# Exploring mutations in a minibinder for RimP

The target is a Mycoplasmatota protein containing the N-terminal domain of the ribosome maturation factor RimP.

Target sequence: MDYKKMLIDHFGNVIISAKLTNSFGNTFEVVVNYTDLNDVEDISRKISDFLDTQEWFNDEYTLEVLSKGEDLEIRFEQIGDFINNDVKVTFSKSFNGNEFIIAKILENLNDEIKFLWNQKGNIRKILIPKSEIKKIEKYIKF

Starting binder, 64 residues: RRLIGLIIRLPSNVDYTKETEEKIKKEAEKGIKKNYKGKKIEIEKVEIELGEKPYIAVYFYVNN

Backbone model:
Amino acid sequence: MDYKKMLIDHFGNVIISAKLTNSFGNTFEVVVNYTDLNDVEDISRKISDFLDTQEWFNDEYTLEVLSKGEDLEIRFEQIGDFINNDVKVTFSKSFNGNEFIIAKILENLNDEIKFLWNQKGNIRKILIPKSEIKKIEKYIKF
Amino acid sequence: RRLIGLIIRLPSNVDYTKETEEKIKKEAEKGIKKNYKGKKIEIEKVEIELGEKPYIAVYFYVNN
């Protein structure tokens, strides 16, 4: 049975994938295109109710519903779209003893990126070679 | 009864604190009770991982 097609026919493209696994018990795993906790909780109930109509599904199965998560990475070709935004910069090695920093993007240069970095109250403009950067991610403040 | 696991990815670029961790757990449990209103809910476990790929997983039974 094509479980993904079955769920997409009922729920639409919010369904990303679905599979039945038996490696550690009977688990029906569904990945959904939501990032918000309440949305995932809501769709999980709807999926559970829908599965009650399916003869192959019963209470011996565990239903797992997973969010896909947000792609937070900013690629170097996208830096121009994030000027003046705060980002998390993860280094290939370290920078001043930091595995990562939170900094504001000021300028995208050919081989470097200019940042405004608040080092515990010491506000600095720094140039970091792109070769020393492992990844840059959008910064979300809680 | 049916065992349901919700696995929700958390943002990876956040400085999580112990206070934030507890708030996330409370909100997850509250939302489950709200979304499954009219059902008896039994939380089996709550797992939260705050490392490189942070997530919260809540496993619970839904009783008829």

The site centres on a target strand, T62 to S67, and a neighbouring helix, L37 to D52. The binder's first strand pairs with that strand through backbone hydrogen bonds, while its helix meets the target's helix. All structures and outcomes here come from a predictive model, not from measurement. Each variant is compared with the reference, the best design so far.

## N35L

Problem: The binder's helix residue N35 touches target E41 and D42, and its backbone hydrogen-bonds to R45. What does leucine change?

Solution: The mutation is predicted to be harmless, but is not adopted. Leucine touches E41 and R45 and keeps the backbone bond, suggesting that the amide side chain is dispensable.

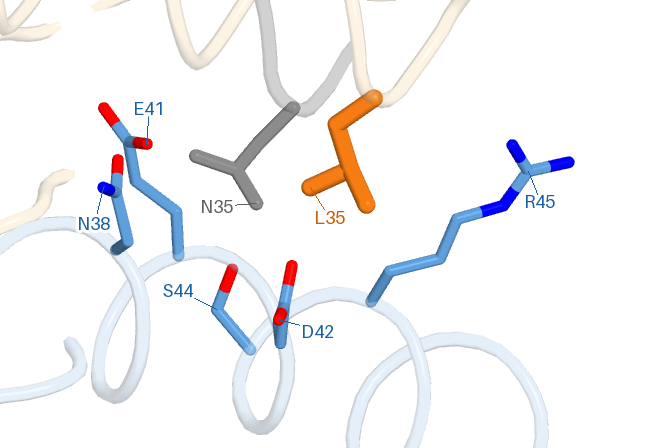
N35L near target E41, D42 and R45, with the old side chain gray, the new one orange and target residues blue. Here and below, any dashes link polar atoms that lie close in one sampled model; the discussion ignores those that don't recur across predictions.

## I4F

Problem: I4, on the binder's first strand, only grazes target S48 and L63. How does a larger, aromatic residue fare?

Solution: It is expected to hurt. Phenylalanine rests against both, but binder R2 and Y36 lose hydrogen bonds to the target helix, perhaps through crowding.

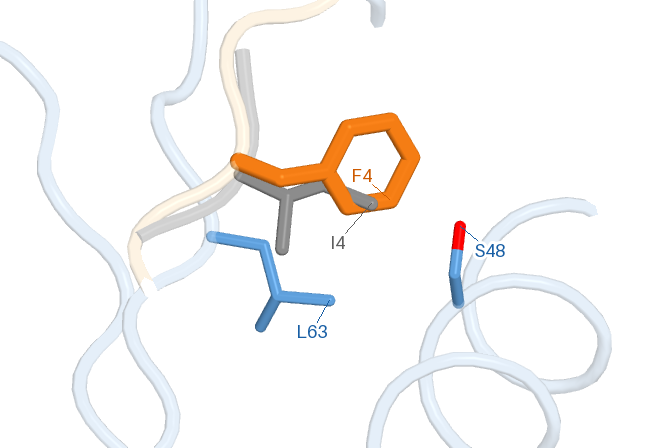
I4F beside target S48 and L63.

## L6M/E27W

Problem: Binder strand residue L6 contacts target E41 and V65, while helix residue E27 brushes L37 and E41. What if both change?

Solution: This is a poorer predicted binder. M6 trades V65 for S44, W27 reaches L37 and F142, and binder A28 loses contact with L37. Either mutation could be responsible.

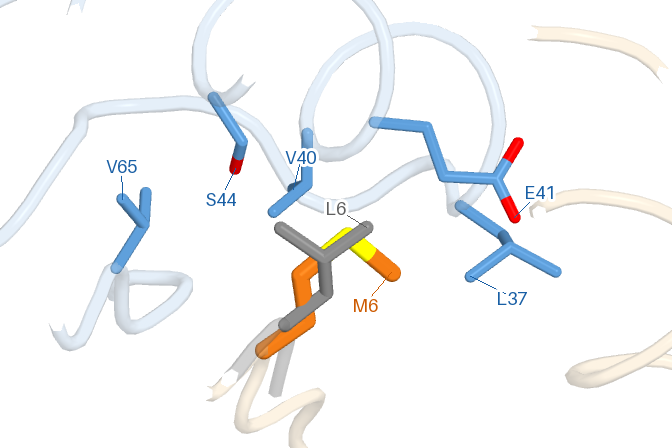
L6M among target E41, S44 and V65.

## R2F

Problem: Early in the binder's first strand, R2 forms salt bridges with target D52 and D59, hydrogen-bonds to S48 and touches F57. Can phenylalanine substitute?

Solution: The swap is predicted to weaken binding. The ring contacts S48, D52, F57 and L63, but packing probably cannot replace arginine's charge and hydrogen bonds in this acidic patch.

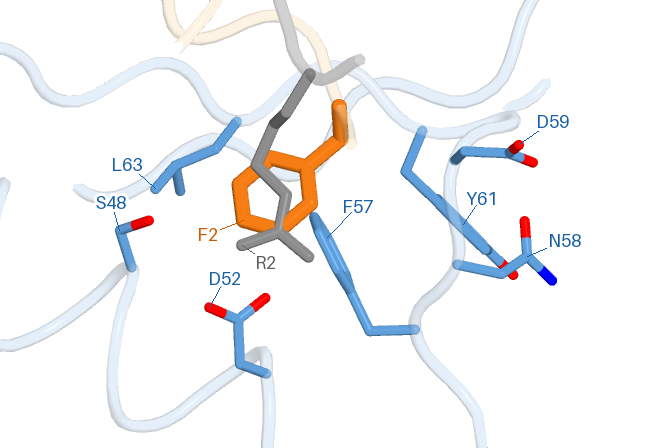
R2F with target S48, D52, F57 and D59.

## I8E/Y36E

Problem: Binder strand residue I8 nestles against target L37 and V40, and helix residue Y36 hydrogen-bonds to S44 and R45. What do glutamates do here?

Solution: By the model, the variant is far less likely to bind. No reliable placement emerges. Burying a charge or losing the ring could explain this, but the effects are not separated.

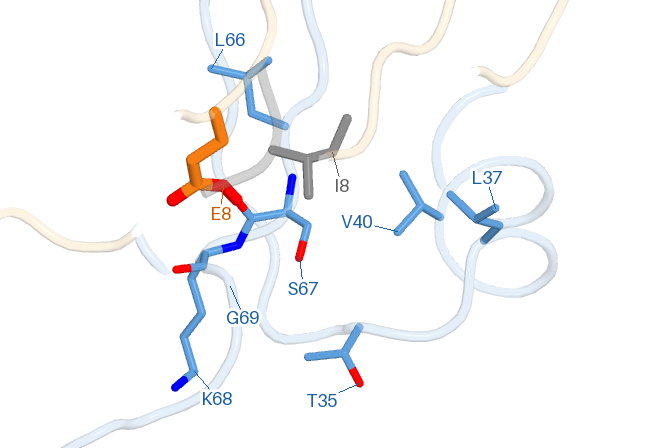
I8E near target L37, V40 and S67.

## Y36F

Problem: Binder Y36 lies against target R45 and hydrogen-bonds to its backbone and to S44. What happens without the hydroxyl?

Solution: Removing it is predicted to be helpful, and Y36F becomes the reference. The ring contacts S44 and R45, while binder I4 settles against target L63 and binder N35 bonds to target N38. Ring packing may matter more than the hydroxyl.

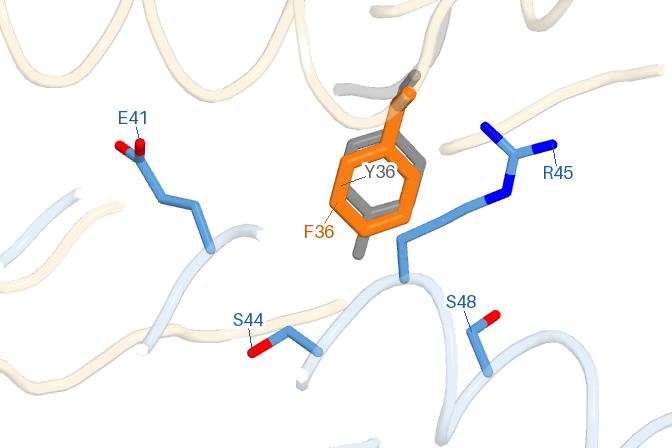
Y36F beside target S44 and R45.

## E21M/F36Y

Problem: The binder's helix residue E21 makes no lasting target contact, and F36 rests on target S44 and R45. What follows from adding methionine and restoring tyrosine?

Solution: The result is a better predicted binder and the new reference. Y36 hydrogen-bonds to S44 and R45, and binder K39 gains a salt bridge with target D49. Only E21M now differs from the start, so it accounts for the gain over that design. M21 has no lasting target contact either, leaving the reason unclear.

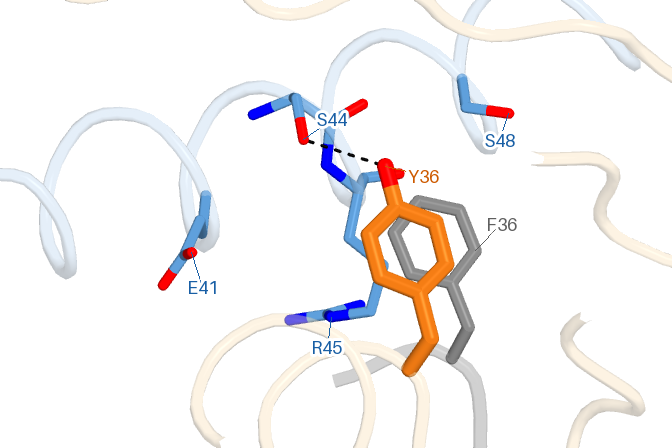
F36Y beside target S44 and R45.

## L3M/I4L

Problem: In the paired strand, binder L3 touches target T62 and shares a backbone bond with L63, which binder I4 also touches. Do conservative swaps matter?

Solution: Together they are predicted to weaken binding greatly. Those contacts persist, although binder Y36 loses its bonds to target S44. The contacts do not readily explain so large a drop.

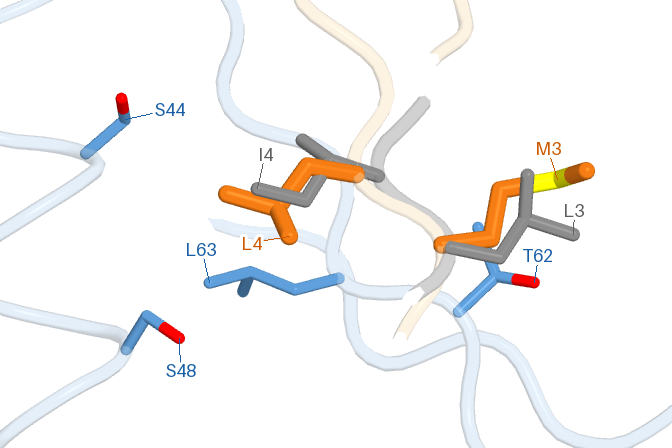
L3M/I4L with target S44, S48, T62 and L63.

## R1E/Y59W

Problem: The binder's terminal R1 skims target D59, and Y59, on its third strand, touches and hydrogen-bonds to target E64. How do a reversed charge and a larger ring fare?

Solution: Predicted binding is about the same, and the reference stays. E1 bonds to D59 through its backbone. W59 still touches E64 without a hydrogen bond, so that bond may be optional.

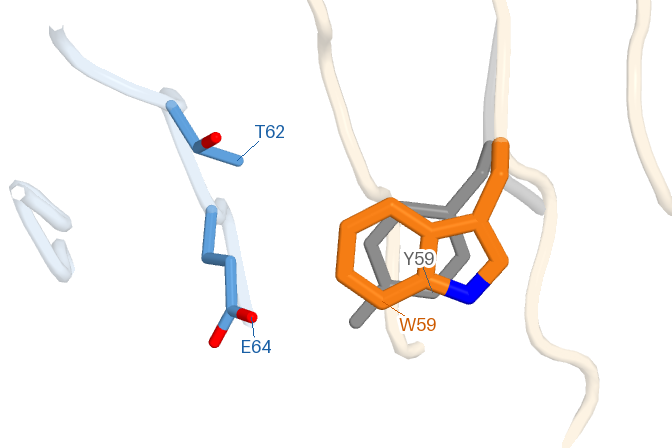
Y59W near target T62 and E64.

## V46N

Problem: V46, on the binder's second strand, has no persistent target contact. What does a polar replacement do?

Solution: It is expected to hurt badly. N46 does not engage the target either, yet the binder docks differently. Valine favors strands more than asparagine does and may support the binder's fold.

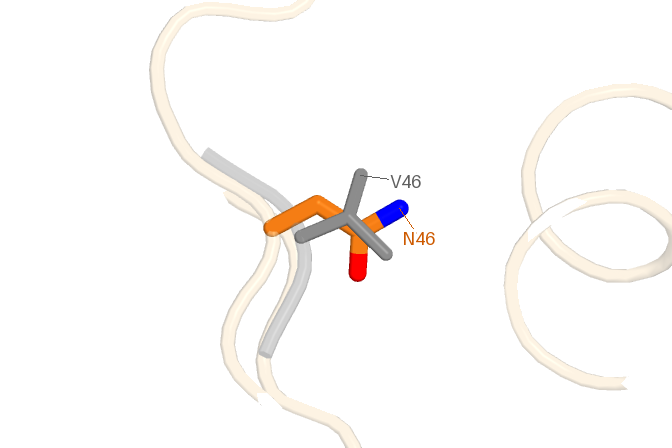
V46N, with the old binder overlaid on the new pose and no target residue close enough to draw.

## E44V

Problem: Binder E44, on the same strand, also lacks a persistent target contact. What about valine here?

Solution: This is a far poorer predicted binder. V44 meets target L37 in a different pose, so the added hydrophobic surface may encourage another docking arrangement.

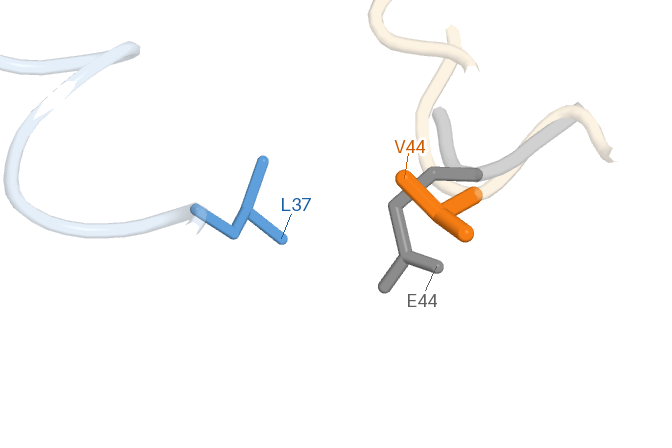
E44V near target L37, with the old binder overlaid on the new pose.

## R1K/N13G

Problem: Binder R1 grazes target D59, while loop residue N13 touches K88 and E137 and bonds to the K138 backbone. What do lysine and glycine change?

Solution: The pair is predicted to be harmless and is not kept. The K1 backbone bonds to D59. G13 hardly reaches the target, but a new backbone bond from binder S12 to target K88 may compensate.

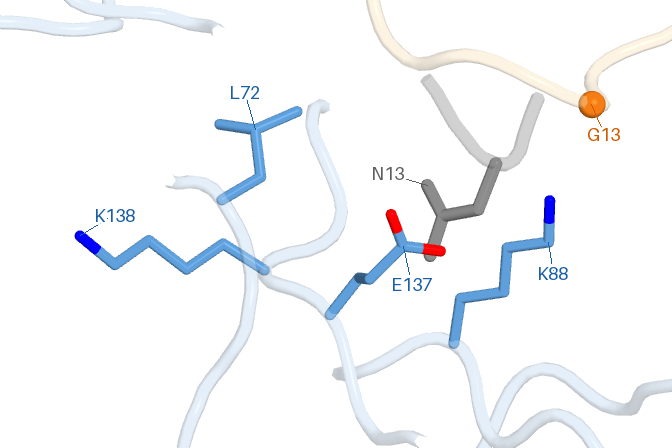
N13G near target K88, E137 and K138.

## A28I/Y36K

Problem: On the binder's helix, A28 touches target L37, and Y36 engages S44 and R45. How do isoleucine and lysine fare?

Solution: The model makes this variant far less likely to bind and finds no dependable pose. Lysine may repel R45, and isoleucine may crowd L37, but this pair alone cannot apportion the loss.

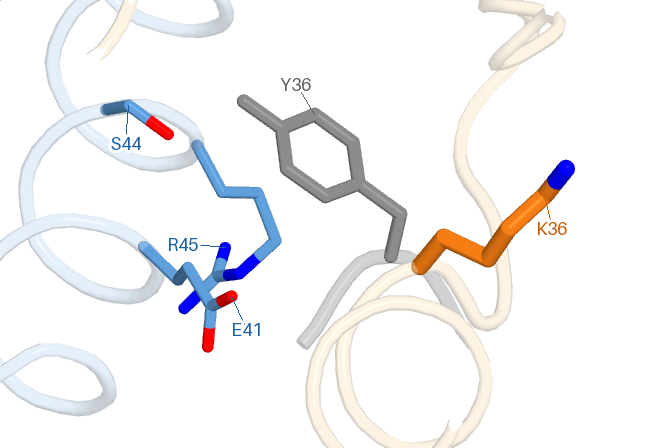
Y36K near target E41, S44 and R45, with the variant overlaid on the earlier design's pose.

## A28I

Problem: What if only binder A28, which touches target L37, is enlarged?

Solution: That is predicted to be harmful. I28 still touches L37, but the binder shifts and loses side-chain contacts with target L63, V65 and I140. Space here appears limited.

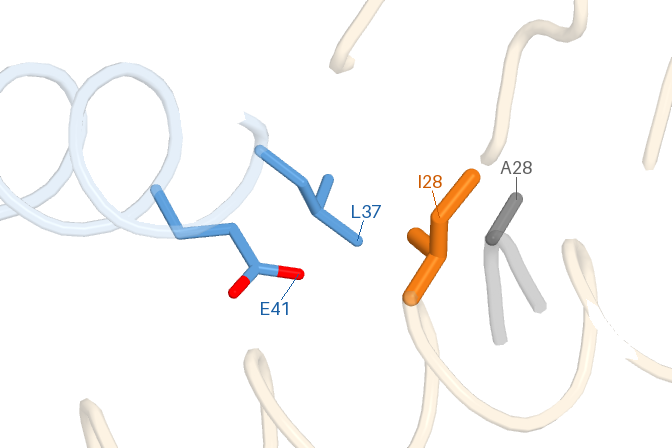
A28I beside target L37 and E41.

## E27Y

Problem: Binder E27 makes only glancing contact with target L37 and E41. What does tyrosine bring?

Solution: It is expected neither to help nor to hurt, so the reference stands. Y27 touches L37 and hydrogen-bonds to N38, gains possibly offset by binder K39 losing its salt bridge to target D49.

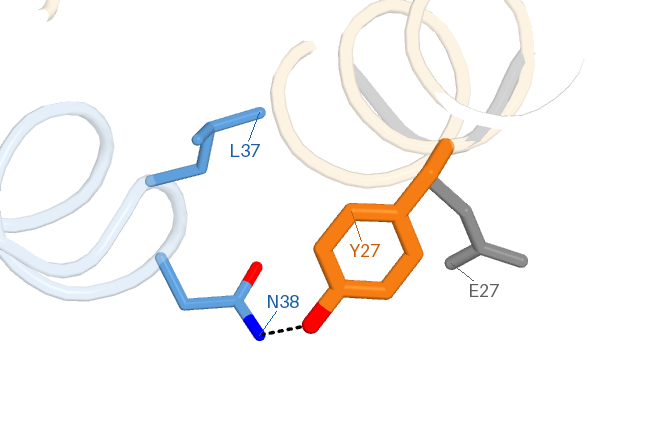
E27Y beside target L37 and N38.

## L6N/A28I

Problem: Binder L6 lies against target E41 and V65, and binder A28 against L37. What happens when asparagine accompanies the isoleucine?

Solution: The combination is predicted to weaken binding. N6 exchanges its packing for a hydrogen bond to target S44, while I28 still touches L37. Since A28I alone is also unfavorable, asparagine's share is uncertain.

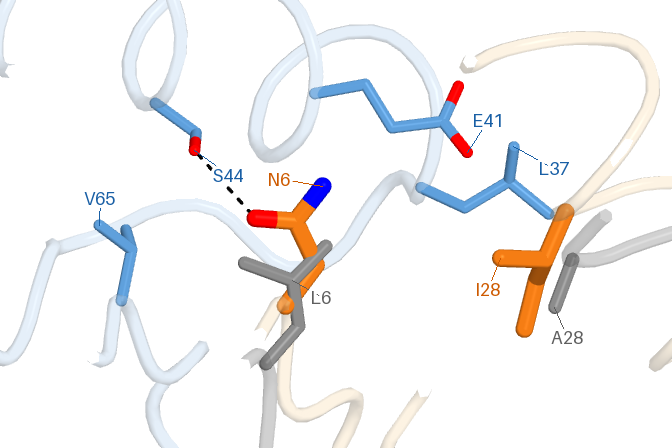
L6N/A28I with target L37, E41, S44 and V65.

## I8V

Problem: Binder I8 sits against target L37 and V40. Does trimming it by one carbon matter?

Solution: By the model, binding is about as likely as before, and I8 stays. Valine keeps both contacts and adds S67, suggesting that either branched hydrophobic residue suits this patch.

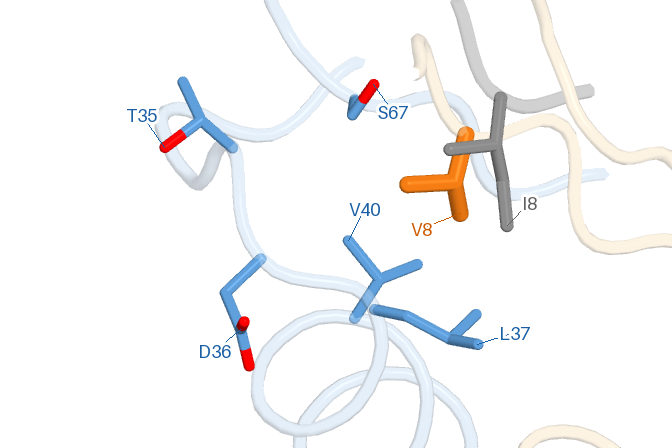
I8V with target L37, V40 and S67.

## What this target wants

The best design overall carries only E21M and is a better predicted binder than the start.

Final sequence: RRLIGLIIRLPSNVDYTKETMEKIKKEAEKGIKKNYKGKKIEIEKVEIELGEKPYIAVYFYVNN

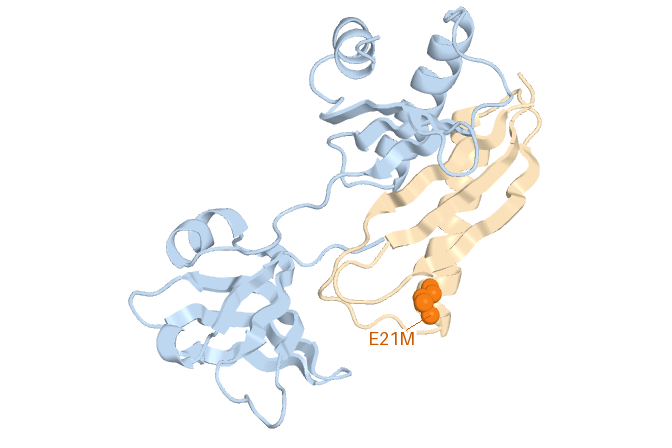
The final complex, with the target pale blue, the binder pale orange and the E21M side chain as orange spheres.

The predictions favor a binder strand whose L3, G5 and I7 pair with the target backbone at L63, V65 and S67. Around it, they favor arginine at binder position 2 for the acidic patch, isoleucine or valine at 8, a small alanine at 28 against target L37, and tyrosine or phenylalanine at 36 beside target R45. Methionine at 21 is preferred for reasons the contacts do not reveal.

Binder positions 1, 13, 27, 35 and 59 each tolerate a substitution, whereas every variant altering L3, I4 or L6 is predicted to bind less well. The predictions argue against extra bulk at 4 or 28 and, less certainly, against charge at 8 or 36. They also favor keeping E44 and V46, where mutations change the modelled pose even though neither residue steadily touches the target.